The target was a DUF3489 domain-containing protein from Erythrobacteraceae.

Target sequence: MTKTKEKKLNSSKANAKRKTKASIVEGLLAREDGASLDAIGKSTGWQTHSSRAFLTGLRKKGCELVRYKDGQGASIYKLTSRNVDEGTS

Starting nanobody, numbered sequentially rather than by an antibody scheme: DVQLVESGGGLVQAGGSLRVSCAASGRTSSIIAMGWFRQAPGKEREFVAAIIWSIGITYYADSVKGRFTISRDSAKNTVYLQMNSLKPEDTAVYYCAAAGPYTIPQVDDESDYNYWGQGTQVTVSS

Here is the predicted structure of the unmutated complex.
Amino acid sequence: MTKTKEKKLNSSKANAKRKTKASIVEGLLAREDGASLDAIGKSTGWQTHSSRAFLTGLRKKGCELVRYKDGQGASIYKLTSRNVDEGTS
Amino acid sequence: DVQLVESGGGLVQAGGSLRVSCAASGRTSSIIAMGWFRQAPGKEREFVAAIIWSIGITYYADSVKGRFTISRDSAKNTVYLQMNSLKPEDTAVYYCAAAGPYTIPQVDDESDYNYWGQGTQVTVSS
Repeated sequence: MTKTKEKKLNSSKANAKRKTKASIVEGLLAREDGASLDAIGKSTGWQTHSSRAFLTGLRKKGCELVRYKDGQGASIYKLTSRNVDEGTS
Repeated sequence: DVQLVESGGGLVQAGGSLRVSCAASGRTSSIIAMGWFRQAPGKEREFVAAIIWSIGITYYADSVKGRFTISRDSAKNTVYLQMNSLKPEDTAVYYCAAAGPYTIPQVDDESDYNYWGQGTQVTVSS
């Protein structure tokens, strides 16, 4: 049963914020400069492993991403093509 | 299922220019990025430049920034590397490579590229 009780909390809090953490991260990733895991964590409060899991989730949904190392060795991720999940209810 | 063929290598004097090309064929719709790597005698292969196929954004190794330009012709599935202000230390075999699909490739890491050309020799005399 996948019901969710996401409930009102889901609807009211998410509506009040309008921008979910996922949406904020996707915006960072779409910028020309992309985003590091550190920048994702600072924007969301996520730990590094959660930020990595989010990126893997985007790829599994059909988004195209790349990464490169900056001069300090940190990985910078860039969203290069979006694929909107068709979650047909 | 993707084949890459380089061309355009040769001998050039220091300070000169040369353009190498890489034509892709096969299942090219799956390519996320194409790049150039080079290997000088006795050294490990190193990243030179890459271009993201879908949006045309480019990346360069620090040693070639400002001198080399990677570009693409998407209608011909071809990438080019324009090399200007060449130095003897640019002498190497230049390899074309392509990455994709179904990964998040690190554009400067050769282990994330799954298709490779045969290489073309570039020699810069002093």

All structures and binding effects described here were predicted by computation, and none was measured.

With I to F at position 32 and V to P at position 107 installed, the nanobody was predicted to be a far inferior binder. In CDR1, I32 had rested against target E64. In CDR3, V107 had touched target V66 and Y68 and formed a backbone hydrogen bond with target R67. The variant could not be placed reliably. Proline lacks an amide hydrogen and may have disrupted the backbone pairing, although the bulkier phenylalanine could also have contributed.

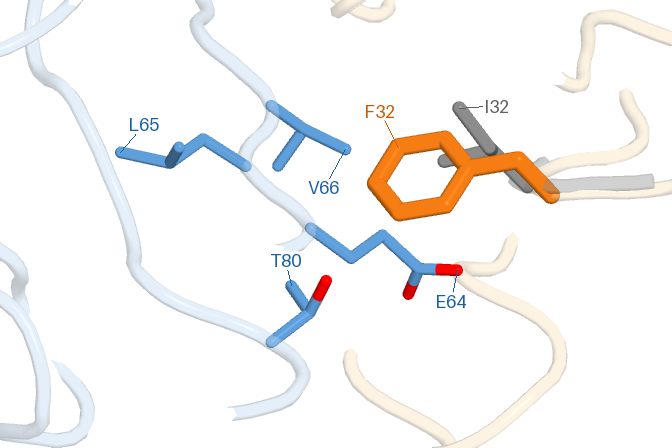
I to F at position 32, overlaid on the earlier pose near target E64 and V66, with the old side chain gray, the new one orange and target residues blue. Each close-up shows one of several predicted models, with close polar atoms joined by dashes; the text goes by what most predictions agree on, which may be fewer bonds.

Relative to the starting design, I to L at position 32 with S to K at position 54 seemed to favor the modelled complex. L32 kept the contact with target E64 and also reached target V66. In CDR2, S54 had hydrogen-bonded to E64 and the backbone of target T80, whereas K54 formed a salt bridge with E64. Binder P101 also gained contact with E64, while binder I104 lost contact with target R59. Charge pairing and added packing were both plausible benefits, and the pair was carried forward as the working design.

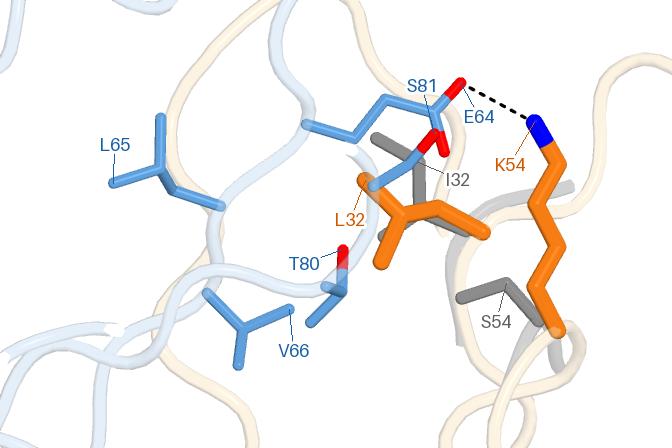
I to L at position 32 and S to K at position 54, with target E64, V66 and T80.

When I to F at position 55 and D to T at position 112 were introduced into the working design, predicted binding declined sharply. Binder I55 had lain against target T80, and binder D112 had formed a salt bridge with target R67. No dependable complex emerged. The ring may have fitted poorly beside T80, and threonine could not supply a negative charge, but the two effects could not be separated.

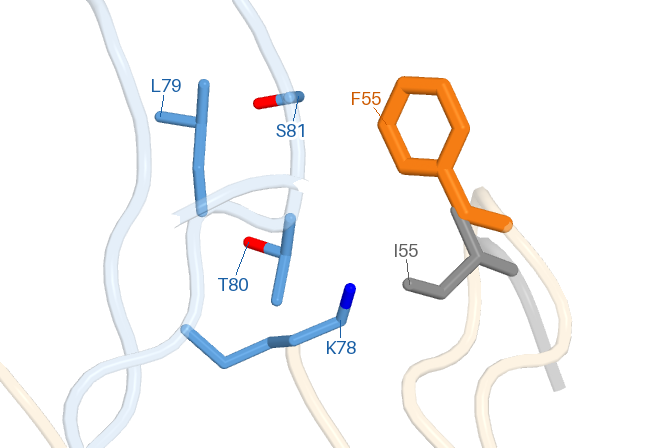
I to F at position 55, with target K78, L79, T80 and S81.

Against the target, the variant with Q to L at position 106 performed far worse than the working design in the prediction. Binder Q106 had hydrogen-bonded to target R67 and packed along both R67 and K69. The leucine variant had no reliable binding geometry. A side chain made only of hydrocarbon probably suited these polar surroundings poorly.

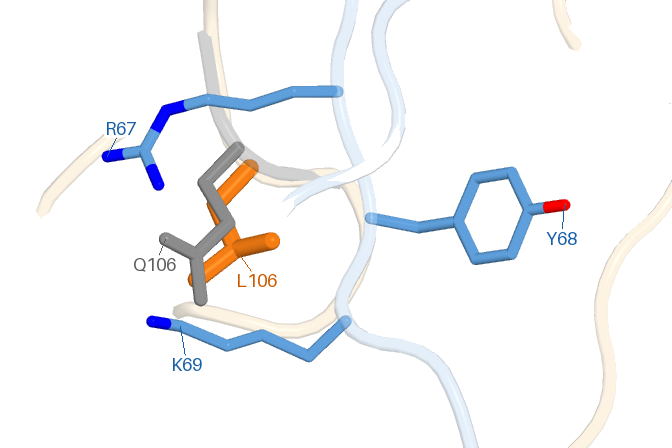
Q to L at position 106, with target R67, Y68 and K69.

With Q to E at position 106, computed binding went down steeply. Glutamate preserved the shape of glutamine and might have been expected to complement the positive charges of target R67 and K69, yet the nanobody's position became uncertain. The earlier contacts did not explain this result.

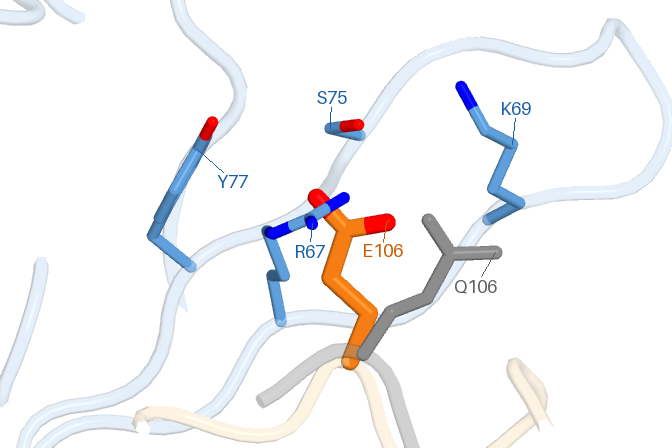
Q to E at position 106, overlaid on the earlier pose beside target R67, K69, S75 and Y77.

With Y to H at position 59 and Q to E at position 106 installed together, the nanobody was predicted to be a much poorer binder than the working design. H59 in CDR2 touched target Y68, as the tyrosine had, and E106 formed salt bridges with target R67 and K69. Binder I52 gained contact with Y68 and binder I55 with target K78, while binder D108 lost its contact with Y68. These contacts did not account for so large a decline. The cost of stripping water from charged groups may have offset the new salt bridges.

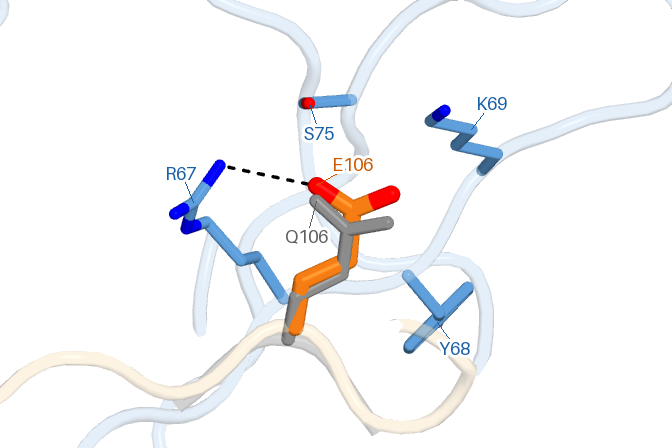
Q to E at position 106, with target R67, Y68, K69 and S75.

Relative to the working design, D to E at position 108 was predicted to favor complex formation. Aspartate at this CDR3 position had packed against target Y68. Glutamate retained that contact and added a hydrogen bond to the backbone of target K69. Since the charge was unchanged, the likely advantage was the reach provided by one extra methylene group. E108 joined the working design.

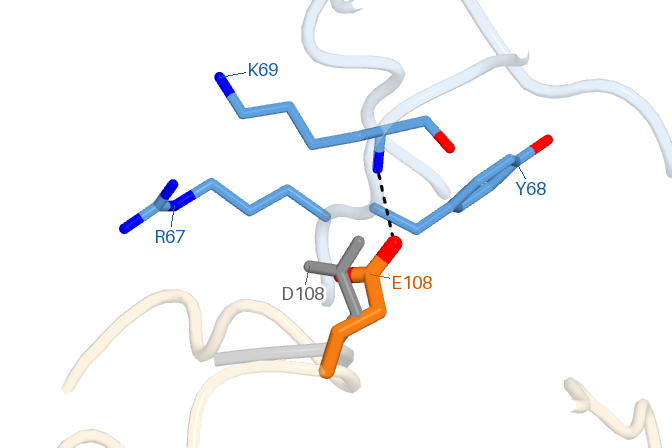
D to E at position 108, with target R67, Y68 and K69.

When T to K at position 103 was introduced, predicted binding held roughly steady. Threonine in CDR3 had only grazed target R59 and L65, and lysine did the same. A position so loosely engaged apparently had room for a longer, charged side chain but gained nothing from it. The working design kept T103.

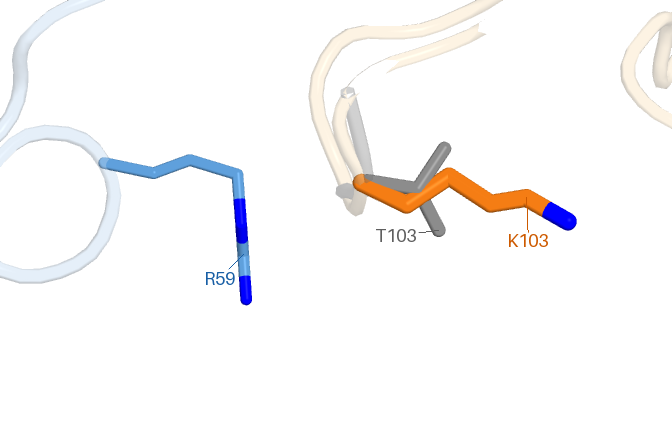
T to K at position 103, with target R59.

The variant with L to W at position 32 and K to D at position 54 performed far worse against the target in the model. Binder L32 had fitted against target E64 and V66, and binder K54 had paired with the charge of E64. No trustworthy arrangement was found for the variant. Aspartate would have brought a negative charge near that glutamate, and tryptophan may have crowded the space used by leucine. Either could have caused the loss.

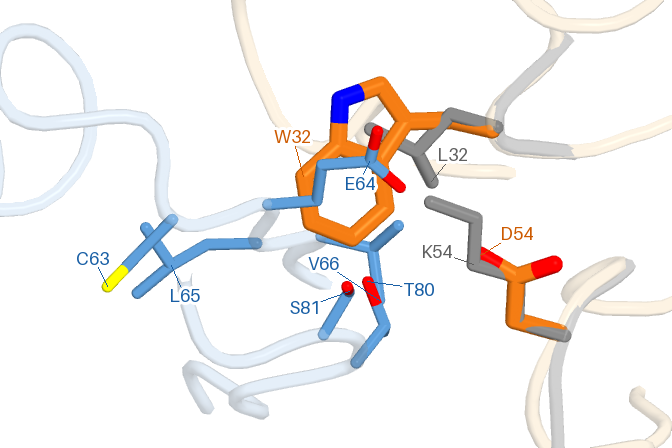
L to W at position 32 and K to D at position 54, overlaid on the earlier pose near target E64, V66 and T80.

With I to H at position 52 and P to K at position 101, expected binding dropped greatly. I52 in CDR2 had covered target V66 and T80, while P101 in CDR3 had leaned on target E64. The modelling did not settle on a complex. Histidine may have been too polar for the small hydrophobic patch, and removing proline may have loosened the loop, even though lysine offered a charge complementary to E64.

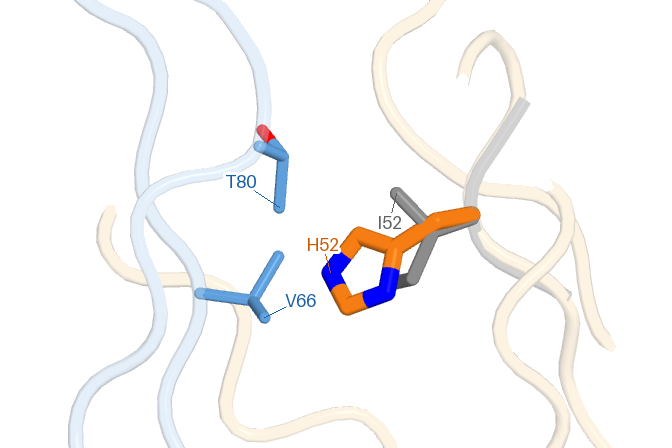
I to H at position 52, overlaid on the earlier pose beside target V66 and T80.

With L to A at position 32 and Y to I at position 102 installed, the nanobody became a far weaker predicted binder, with no well-defined placement. Alanine was probably too short to reproduce the packing of L32 on target E64 and V66. Binder Y102 had hydrogen-bonded to target R59 through its backbone, which isoleucine could in principle also do, but a side chain branched so near the backbone might have altered the loop's shape. Neither replacement was tested alone.

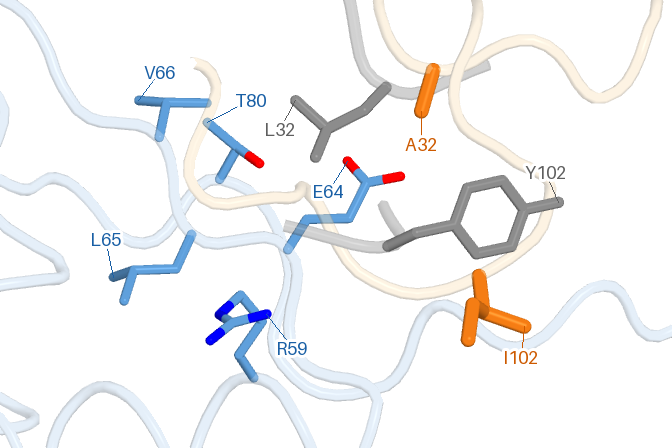
L to A at position 32 and Y to I at position 102, with target R59, E64 and V66.

Relative to the working design, I to V at position 52 with Q to Y at position 106 appeared to favor the computed complex. The smaller V52 maintained contact with target V66 and T80. Where Q106 had touched target R67 and K69, Y106 spread across R67, Y68, K69 and S75, hydrogen-bonding to S75 instead of R67. The salt bridge between binder D112 and R67 disappeared, so it was evidently dispensable in this setting. A broad ring with a polar tip offered a plausible explanation for the gain, though the contribution of valine was not isolated. Both replacements were retained.

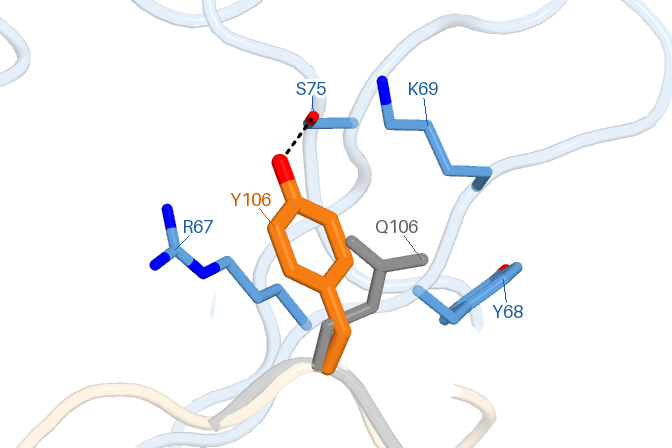
Q to Y at position 106, with target R67, Y68, K69 and S75.

When Y to V at position 106 and V to A at position 107 were introduced, modelled binding fell markedly, and the complex could not be predicted with confidence. Valine at 106 had neither the ring that covered target R67 through K69 nor the hydroxyl that reached target S75. Alanine at 107 could in principle preserve the backbone bond to R67, but offered less surface to target V66. Shrinking these neighbors together probably removed too much packing.

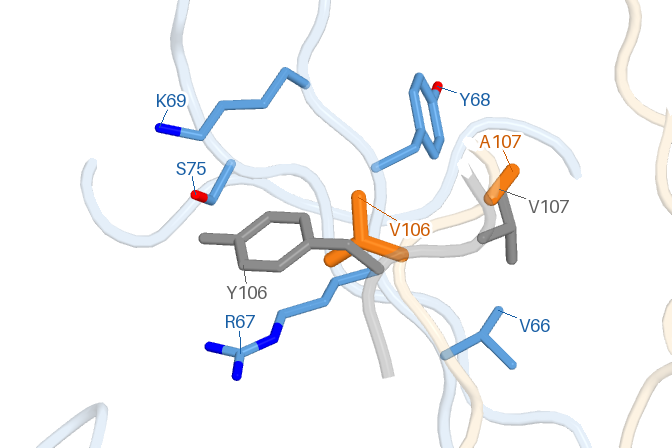
Y to V at position 106 and V to A at position 107, overlaid on the earlier pose with target V66, R67, Y68, K69 and S75.

Against the target, the variant with I to W at position 55 was predicted to perform far worse than the working design. Binder I55 had packed on target T80, and with tryptophan no credible binding mode remained. This single replacement, consistent with the earlier design containing phenylalanine here, suggested that the site suited a compact aliphatic side chain better than an aromatic ring.

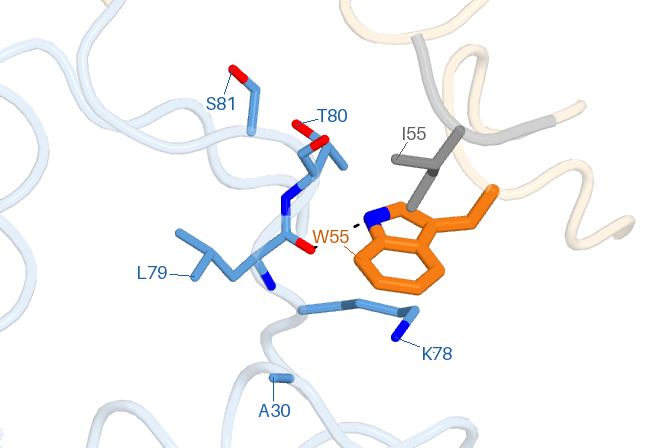
I to W at position 55, with target A30, K78, L79, T80 and S81.

With K to T at position 54 and I to Q at position 104, predicted binding went down heavily, leaving the nanobody's orientation unresolved. Threonine could not reproduce the salt bridge from K54 to target E64. Binder I104 had nestled among target L55, L65, V66, R67 and Y77, with a backbone hydrogen bond to R67. Placing a polar amide in that largely hydrophobic pocket was probably costly, although the loss could not be assigned to it alone.

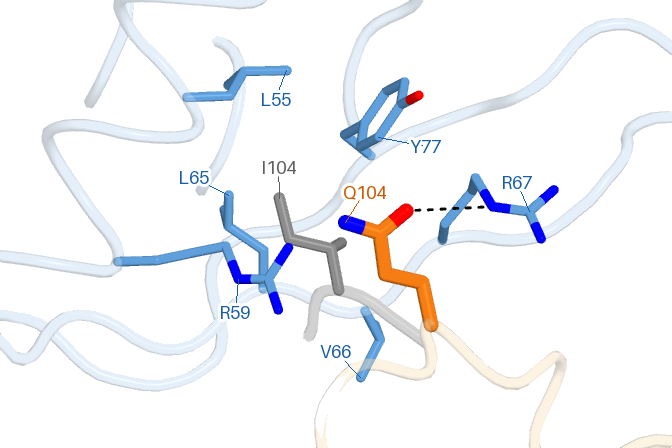
I to Q at position 104, with target L55, R59, L65, V66, R67 and Y77.

With Y to N at position 106 installed, the nanobody was predicted to be a greatly inferior binder, and its placement was again doubtful. Asparagine could form hydrogen bonds, but was probably too short to span target R67, Y68 and K69 and reach S75 as tyrosine had. Polarity alone therefore seemed insufficient at this position.

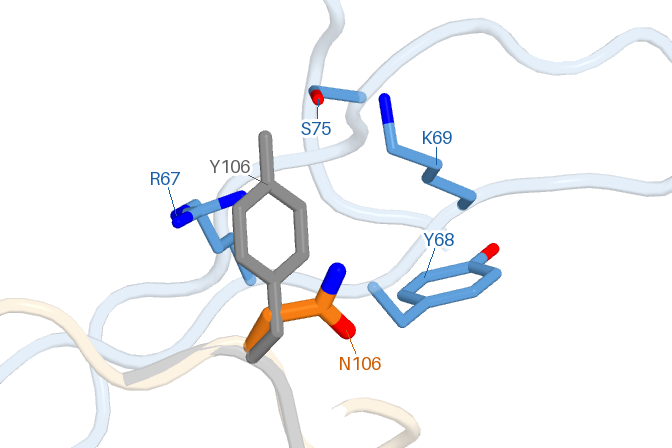
Y to N at position 106, with target R67, Y68, K69 and S75.

Relative to the working design, L to F at position 32 with T to A at position 103 seemed to strongly disfavor the predicted complex, for which no firm geometry was obtained. Binder L32 had packed on target E64 and V66, whereas binder T103 had only brushed target R59 and L65. Position 103 had tolerated lysine, and every design with a ring at 32 had fared badly, so phenylalanine was the likelier cause. An effect of alanine on the loop could not be excluded.

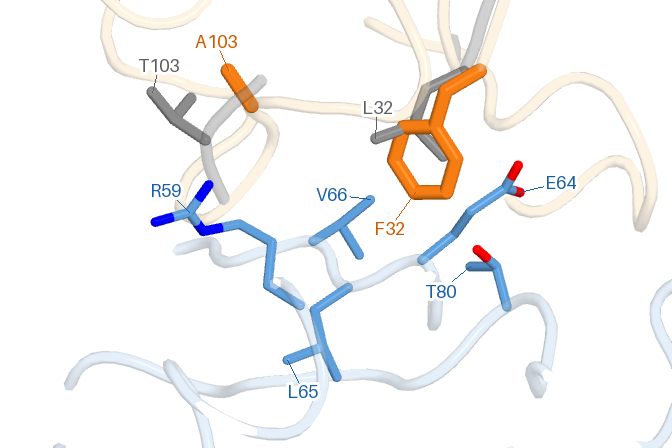
L to F at position 32 and T to A at position 103, with target R59, E64, L65, V66 and T80.

The best design overall carried I to L at position 32, I to V at position 52, S to K at position 54, Q to Y at position 106 and D to E at position 108. It was predicted to bind far better than the starting nanobody, with a confidently modelled interface.

Final sequence: DVQLVESGGGLVQAGGSLRVSCAASGRTSSILAMGWFRQAPGKEREFVAAIVWKIGITYYADSVKGRFTISRDSAKNTVYLQMNSLKPEDTAVYYCAAAGPYTIPYVEDESDYNYWGQGTQVTVSS

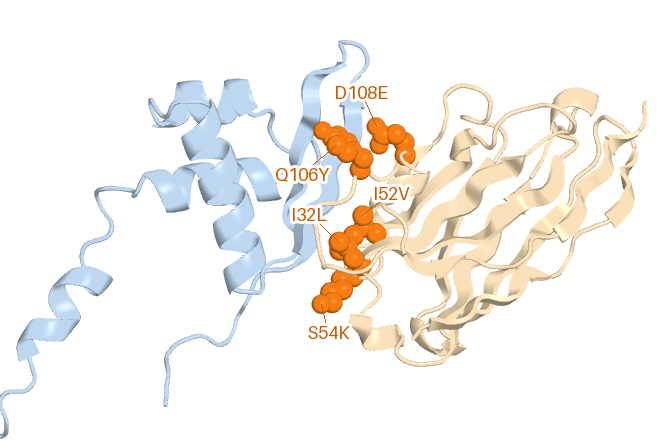
The whole final complex, with the target pale blue, the binder pale orange and the side chains that differ from the start shown as orange spheres.

The predictions favored a binder that laid CDR3 along the target strand from E64 to K69. Binder I104, P105 and V107 hydrogen-bonded through their backbones to target R67, while I104 occupied the hydrophobic pocket beside target L55, L65 and Y77. At binder position 106, the preferred side chain was long, uncharged and able to hydrogen-bond, with tyrosine in the best design. Glutamate at 108 reached the backbone of target K69. Around this core, the models favored medium-sized aliphatic side chains at binder positions 32, 52 and 55, against target E64, V66 and T80, and a positive charge at 54 facing E64. Binder Y59, P101 and Y102 supplied further contacts with target Y68, E64 and R59, respectively.

The clearest replacements to avoid were tryptophan at binder position 55 and leucine, glutamate or asparagine at 106, each predicted to be very harmful on its own. Paired replacements argued more tentatively against rings or alanine at 32, histidine at 52, a negative charge at 54, a polar side chain at 104 and proline at 107. Overall, the predictions favored close fit and preserved backbone pairing over simply adding bulk or salt bridges.